Editing a minibinder against an N-acetyltransferase domain-containing protein from Chloroflexota

Target sequence: MKIELNLINESHVGEKYVDWLNDYDVVRYTEQRFTHHKESEIKSYVKHILSSESEFLYGIFHEGIHIGNIKIGPINTQHQVADIGYIIGEKTYWGKGVMTEAIRIASGYCKEIYKLKKITAGVYENNKASIKELQNNGFKQEGILRSQVDFEGDRINVLLFGKLL

Starting binder sequence: GIPAMEAELARLQARWQELLVPQKPRADELHRIAKGRGYSKRETKDFLEADPELMPIVDKVVAVKEKIAALQVEIFRLRRQ

A model of the two together, with the target as the first chain:
Amino acid sequence: MKIELNLINESHVGEKYVDWLNDYDVVRYTEQRFTHHKESEIKSYVKHILSSESEFLYGIFHEGIHIGNIKIGPINTQHQVADIGYIIGEKTYWGKGVMTEAIRIASGYCKEIYKLKKITAGVYENNKASIKELQNNGFKQEGILRSQVDFEGDRINVLLFGKLL
Amino acid sequence: GIPAMEAELARLQARWQELLVPQKPRADELHRIAKGRGYSKRETKDFLEADPELMPIVDKVVAVKEKIAALQVEIFRLRRQ
Repeated sequence: MKIELNLINESHVGEKYVDWLNDYDVVRYTEQRFTHHKESEIKSYVKHILSSESEFLYGIFHEGIHIGNIKIGPINTQHQVADIGYIIGEKTYWGKGVMTEAIRIASGYCKEIYKLKKITAGVYENNKASIKELQNNGFKQEGILRSQVDFEGDRINVLLFGKLL
Repeated sequence: GIPAMEAELARLQARWQELLVPQKPRADELHRIAKGRGYSKRETKDFLEADPELMPIVDKVVAVKEKIAALQVEIFRLRRQ
């Protein structure tokens, strides 16, 4: 499946994007699950990231359709390292290798555009799909934050992954 | 071709810095005020974005960054062909 990553702006914040962030299934493994999200707040967030020197919010697109996001940064310019975070909001695109491909493209941007030496991602230990997507992209587990989060009433670990570029 | 695109990218990056660098003293001042008032991250962002001195520049900075990103992505894609 051919996907593209393009920087998003406020015009990409429509009913679909708002619905993604308010859909528990979509945000279940993220800190976004704790908040009801208004369109104006999301637009403000997107504009804030656009004005940042060190943060880059990419939309994941298939045939021009905005289906998810992947964020790079903040970039640490002293060490050339950044964290990444991602979601696929359109559930019909789940289980089709879309996020594996999005992470691959984003890794290329991190290496070639942003000249990073390393990228990292933290993932809830029970988010098996995300762990697999990272592993498919050559990320290695580097640590465990023990009992880091309350997930639906249970204490769970956060796994720390890294990929050398 | 790619050399012309890289020249345009450098011009846009210079323009972006021309917009940002003069605003840094004001932005730093506003961050200090927000910290002194105990503003959250969100309140700090709203405070800076509403500033009469910074507000007119934000849209210009955003527009230039969008052009930079689009050109960077296109160069990346062409190099992979």

All structures and effects described here come from a prediction model rather than measurement, and real binding may differ.

The first variant combined A69Q and R80I, and predicted binding was reduced. In the binder's third helix, Ala69 had rested against target Leu7. Glutamine also reached target Phe56, but binder Lys65 lost its contact with Leu7 and a hydrogen bond to the backbone of target Leu50. A polar amide may suit this hydrophobic patch poorly. Position 80 made no lasting contact as either residue.

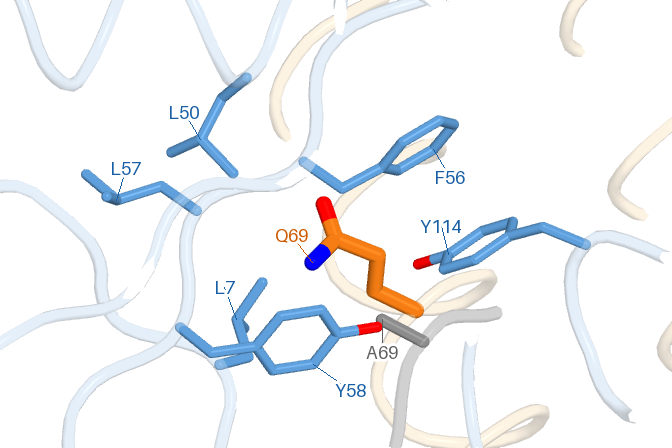
A69Q near target Leu7, Phe56 and Tyr58, with the old side chain in gray, the new one in orange and target residues in blue. The close-ups each come from a single predicted structure, whose polar contacts are dashed; some don't hold up in repeat predictions, and the text doesn't count them.

With R42Y and A69L, the modelled interaction became much weaker. Leu69 touched target Leu7, Phe56 and Tyr114, while Tyr42, in the second helix, found target Tyr45. Binder Lys65 again left Leu7. Added contacts were not enough: leucine may have been too long for the site, though the tyrosine could also have been responsible.

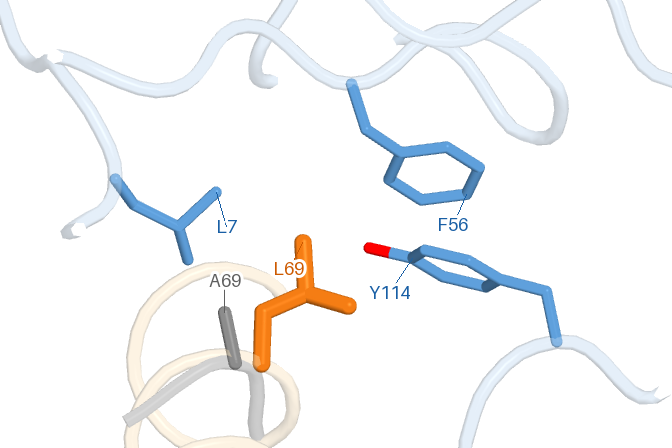
A69L beside target Leu7, Phe56 and Tyr114.

V62R with R77Q left predicted binding about unchanged. Val62, in the third helix, had lain against target Leu50 and Ser51. Arginine kept both contacts and hydrogen-bonded to the backbone of target Lys47, but it placed two positive charges close together, and binder Asp59 lost its salt bridge to that lysine. Gains and losses may have cancelled. Position 77 only grazed the target before and after.

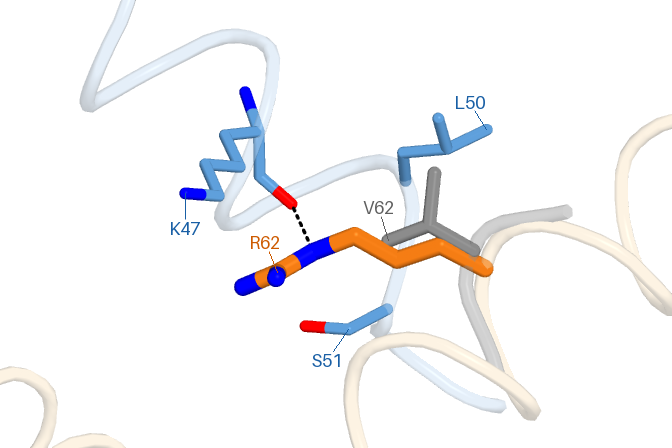
V62R with target Lys47, Leu50 and Ser51.

The variant with Q17K and R80Q ranked level with the parent sequence. Gln17, in the first helix, had only brushed target Glu53, and lysine formed no stable salt bridge there. Position 80 stayed unengaged. Binder Lys65 lost its contact with target Leu7 at no evident cost.

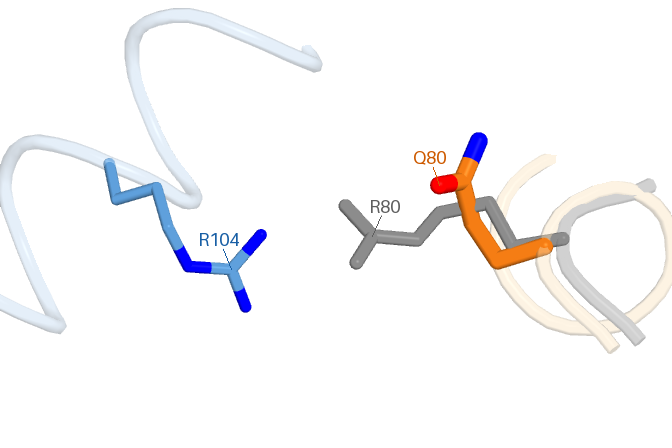
R80Q near target Arg104.

F76I and R80F together ranked far lower. Phe76, late in the third helix, had covered Gly108, Tyr109 and Glu112 on a target helix. The variant could not be placed reliably on the target, so its contacts were unknown. A flat ring can lie close over a glycine, and branched isoleucine probably could not replace it, although the effect of Phe80 was not separated.

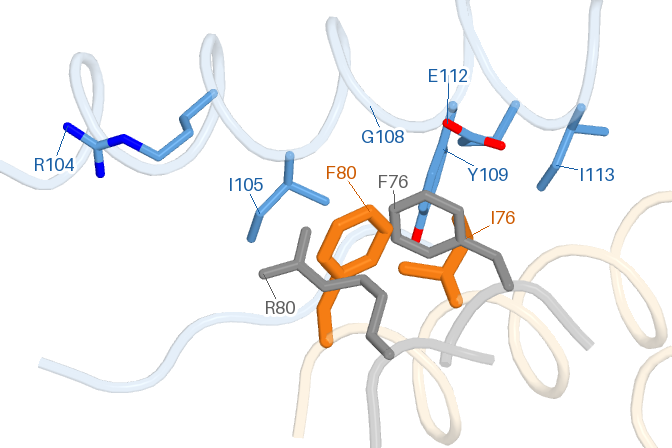
F76I and R80F by target Arg104, Gly108, Tyr109 and Glu112.

I68V and A69V improved predicted binding. Position 68 had no lasting target contact either way, whereas Val69 extended alanine's contact with target Leu7 to Phe56 and Tyr58. Compact, nonpolar valine plausibly filled this patch better than the longer glutamine or leucine, though it was not tested alone. Elsewhere, binder Trp16 gained contact with target Phe56, binder Gln23 hydrogen-bonded to the backbone of target Ser51, and binder Glu49 to target Ser44, while a few other contacts lapsed. This variant became the parent sequence.

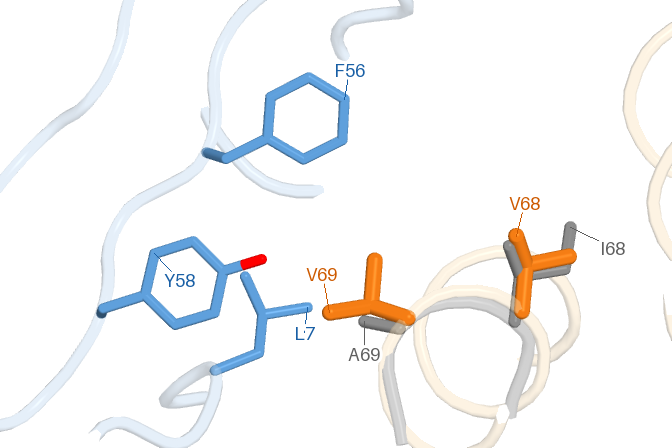
A69V and I68V with target Leu7, Phe56 and Tyr58.

After K65Q and V73P, predicted binding fell sharply, and the model found no dependable binding arrangement. Binder Lys65 had hydrogen-bonded to the backbone of target Ile49, Leu50, Ser52 and Glu55, where a helix ends in a loop. Lysine's charged amino group suits such a cluster of carbonyl oxygens, and shorter, neutral glutamine probably could not stand in. Proline also replaced a valine that touched target Tyr109 and could have kinked the third helix, so either edit might have sufficed.

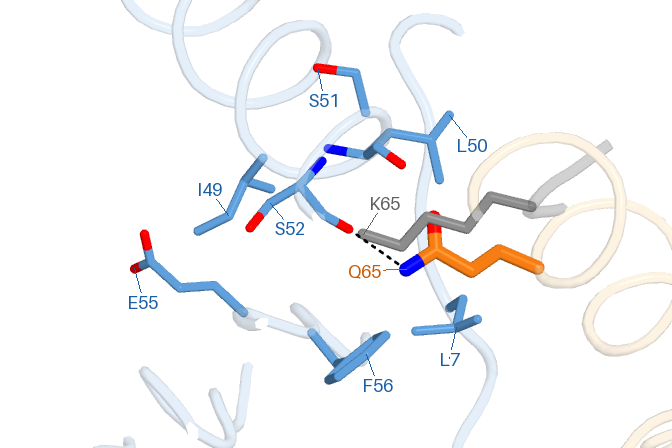
K65Q among target Ile49, Leu50, Ser52, Glu55 and Phe56.

R79K with R80N made little difference to the ranking. Position 79 remained free of the target. In the current parent sequence, Arg80 sat near the similarly charged target Arg104; asparagine removed that pairing and hydrogen-bonded to target Glu112. The apparent gain did not register, perhaps because the helix end is exposed to solvent.

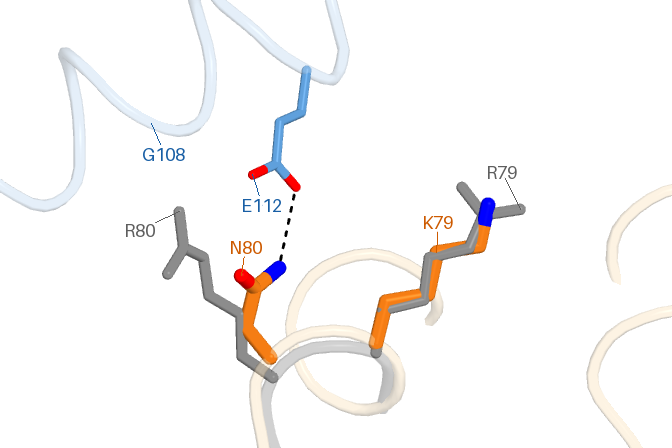
R80N and R79K near target Gly108 and Glu112.

The modelled interaction was far weaker with V62F and R77K. Phe62 added target Lys47 to valine's contacts with Leu50 and Ser51, but the binder lost its Asp59 salt bridge and the hydrogen bonds from Gln23 and Glu49. A rigid ring may have crowded a site that had accommodated flexible arginine. Meanwhile, binder Arg77, which by now touched target Glu4 and hydrogen-bonded to Asn6 and the Leu5 backbone, gave way to a lysine with only a salt bridge to Glu4. Both changes could have contributed.

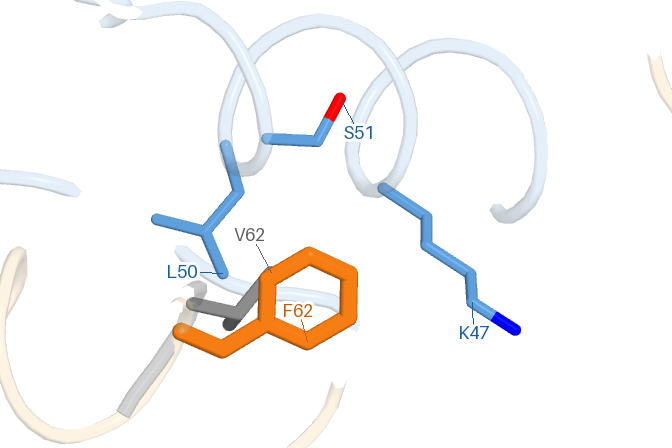
V62F against target Lys47, Leu50 and Ser51.

Q23E and F76L reduced predicted binding. Glutamate, in the first helix, lost Gln23's hydrogen bond to the backbone of target Ser51, consistent with its lack of a donor group. Leu76 still met target Tyr109, Glu112 and Ile113 but no longer covered Gly108. This again suggested a preference for the ring, without isolating it.

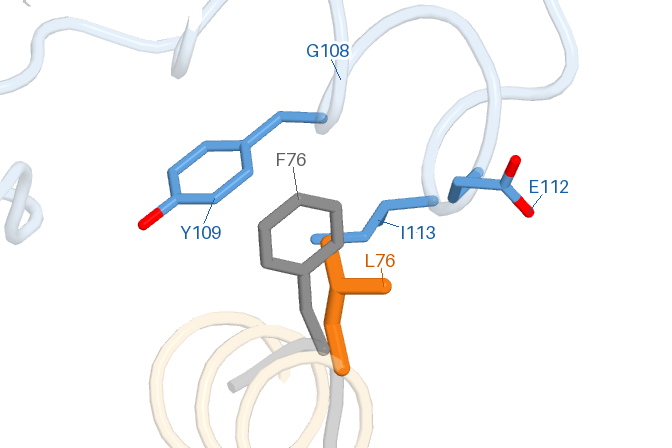
F76L over target Gly108, Tyr109, Glu112 and Ile113.

For R42Q and E49N, both in the second helix, predicted binding was essentially unchanged. Gln42 gave up arginine's contact with target Glu41, and shorter Asn49 merely skimmed target Ser44, to which glutamate had hydrogen-bonded. These polar contacts appeared dispensable.

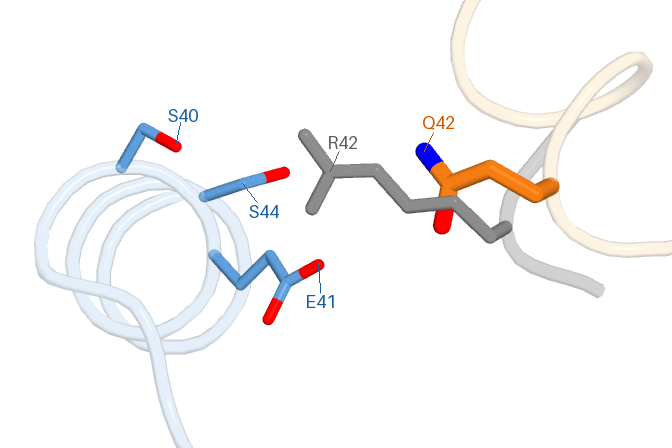
R42Q near target Ser40, Glu41 and Ser44.

R42A with Q72I also ranked alongside the parent sequence. Alanine dropped the contact with target Glu41. In the third helix, Ile72 lay against target Ile113 just as glutamine had, so a more hydrophobic side chain brought no visible benefit there.

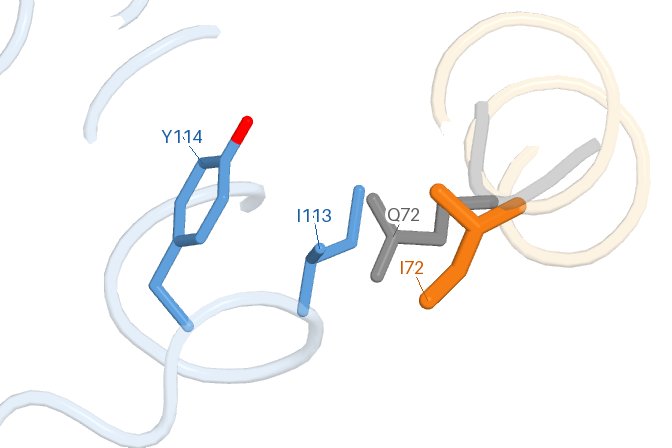
Q72I beside target Ile113 and Tyr114.

The pairing of R42M and E66F ranked lower. Binder Glu66, in the third helix, had hydrogen-bonded to target Asn9; phenylalanine instead leaned on target Leu7, Ile8 and Asn9. Met42 touched target His48 rather than Glu41, and the hydrogen bonds from binder Gln23 and Glu49 disappeared. Since position 42 had tolerated glutamine and alanine, the ring at 66 was the likelier cause.

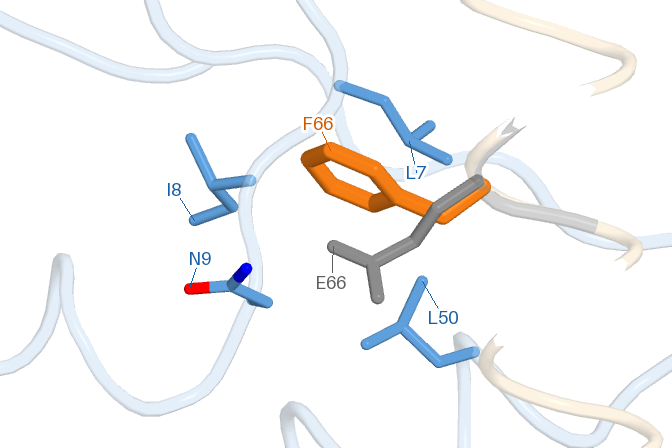
E66F with target Leu7, Ile8 and Asn9.

V58F and E66W weakened the modelled interaction. Phe58, in the third helix, settled on target Ser51, which valine had hardly reached. Trp66 traded the Asn9 hydrogen bond for the same contacts as Phe66. The binder again lost the Gln23 and Glu49 hydrogen bonds, along with the Asp59 salt bridge. The repeated pattern suggested that a bulky ring at 66 shifted the binder on the target.

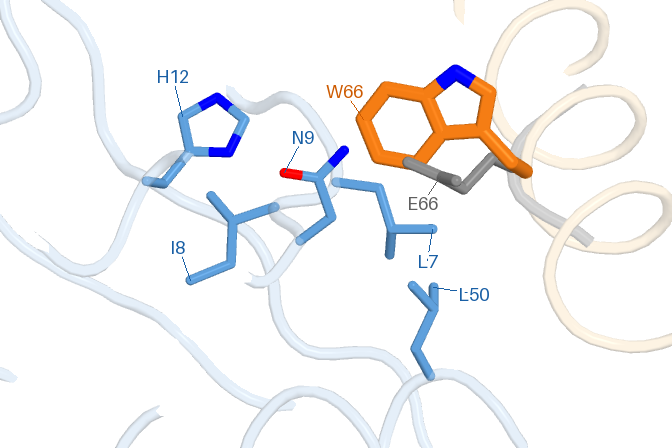
E66W near target Leu7, Ile8, Asn9 and His12.

Predicted binding dropped steeply with K65P and V69A, and the binder's placement became uncertain. Proline cannot supply lysine's hydrogen bonds to the target backbone and tends to disrupt helices. Alanine offered less surface to target Leu7, Phe56 and Tyr58, but the starting binder had docked with Ala69, making proline the stronger suspect.

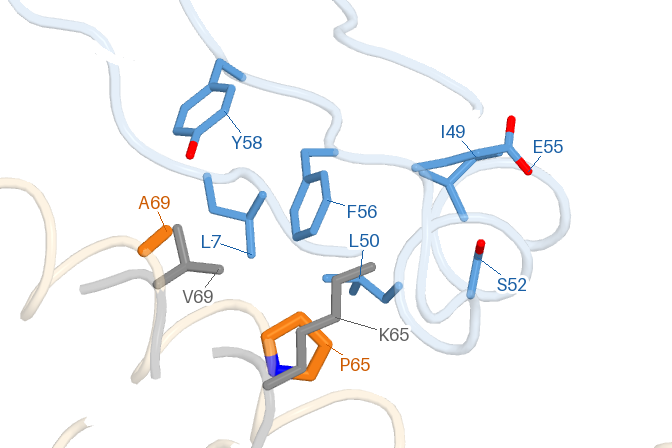
K65P and V69A laid onto the parent sequence's pose, near target Leu7, Leu50, Ser52, Glu55, Phe56 and Tyr58.

The variant carrying V62G and K65M ranked much lower and likewise had no trustworthy docked structure. Methionine resembles lysine's nonpolar stem, which had lain on target Leu50 and Phe56, but lacks its hydrogen-bonding tip. Glycine removed the side chain touching target Leu50 and Ser51 and may have loosened the helix. Every replacement of Lys65 had thus fared badly, though always with a second edit.

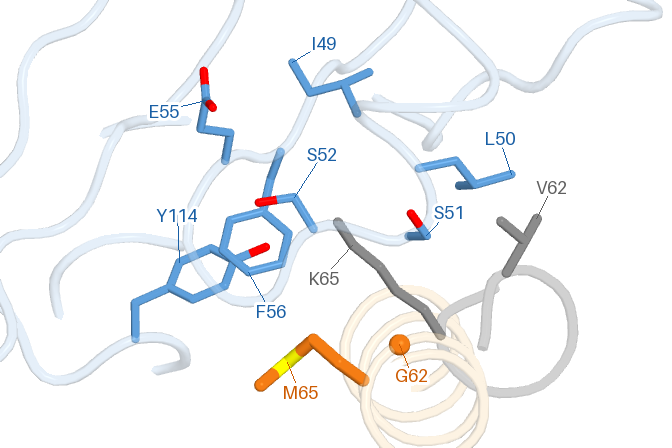
K65M and V62G near target Ile49, Leu50, Ser51, Ser52 and Glu55.

With P25V and Q81S, the modelled interaction got stronger. Neither position, in the first helix and at the C-terminus respectively, had a persistent target contact before or after. Binder Lys45 gained a hydrogen bond to target Ser44, and binder Val62 lost contact with target Ser51. The contacts did not clearly explain the gain; removing a proline may have steadied the helix. This variant became the parent sequence.

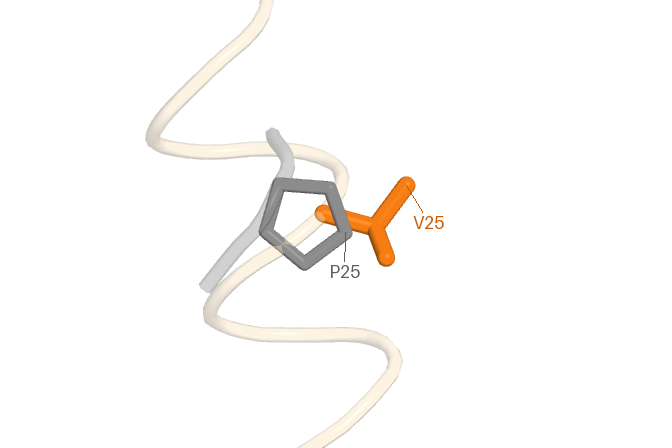
P25V, with no target residue close enough to be drawn.

V62I and A70K left predicted binding much as it was. Ile62 kept valine's contact with target Leu50 and added target Lys47, while position 70 did not engage the target as either residue. The extra carbon at 62 seemed tolerated but unrewarded.

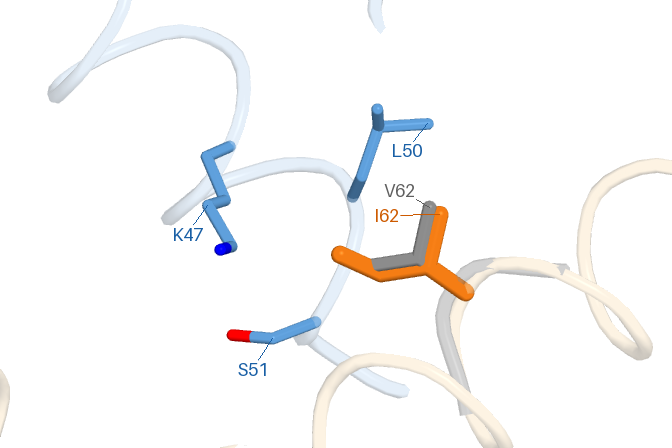
V62I with target Lys47, Leu50 and Ser51.

The best design carried P25V, I68V, A69V and Q81S. It ranked far higher than the starting binder, and its interface was predicted with confidence.

Final binder sequence: GIPAMEAELARLQARWQELLVPQKVRADELHRIAKGRGYSKRETKDFLEADPELMPIVDKVVAVKEKVVALQVEIFRLRRS

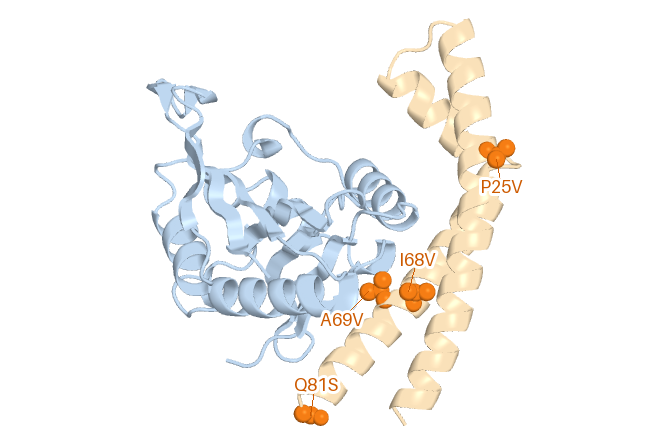
The final complex, with the target in pale blue, the binder in pale orange and side chains that differ from the start as orange spheres.

For this target, the predictions favored an interface carried by an intact third helix, although paired edits make each assignment an inference. They favored lysine at binder position 65 to bond with the backbone of target Ile49, Leu50, Ser52 and Glu55; compact valine at 69 against target Leu7, Phe56 and Tyr58; and phenylalanine at 76 over target Gly108 and Tyr109. Position 62 suited valine or isoleucine against target Leu50 and tolerated arginine, while 66 did best as glutamate facing target Asn9. Binder Trp16, Leu20, Gln23, Asp59, Val73 and Arg77 supplied supporting contacts, and positions 42, 49, 72, 79 and 80 accepted some substitutions. The predictions argued against rings at 62 or 66, longer side chains at 69, loss of the ring at 76 or the lysine at 65, and proline or glycine within the binding helix.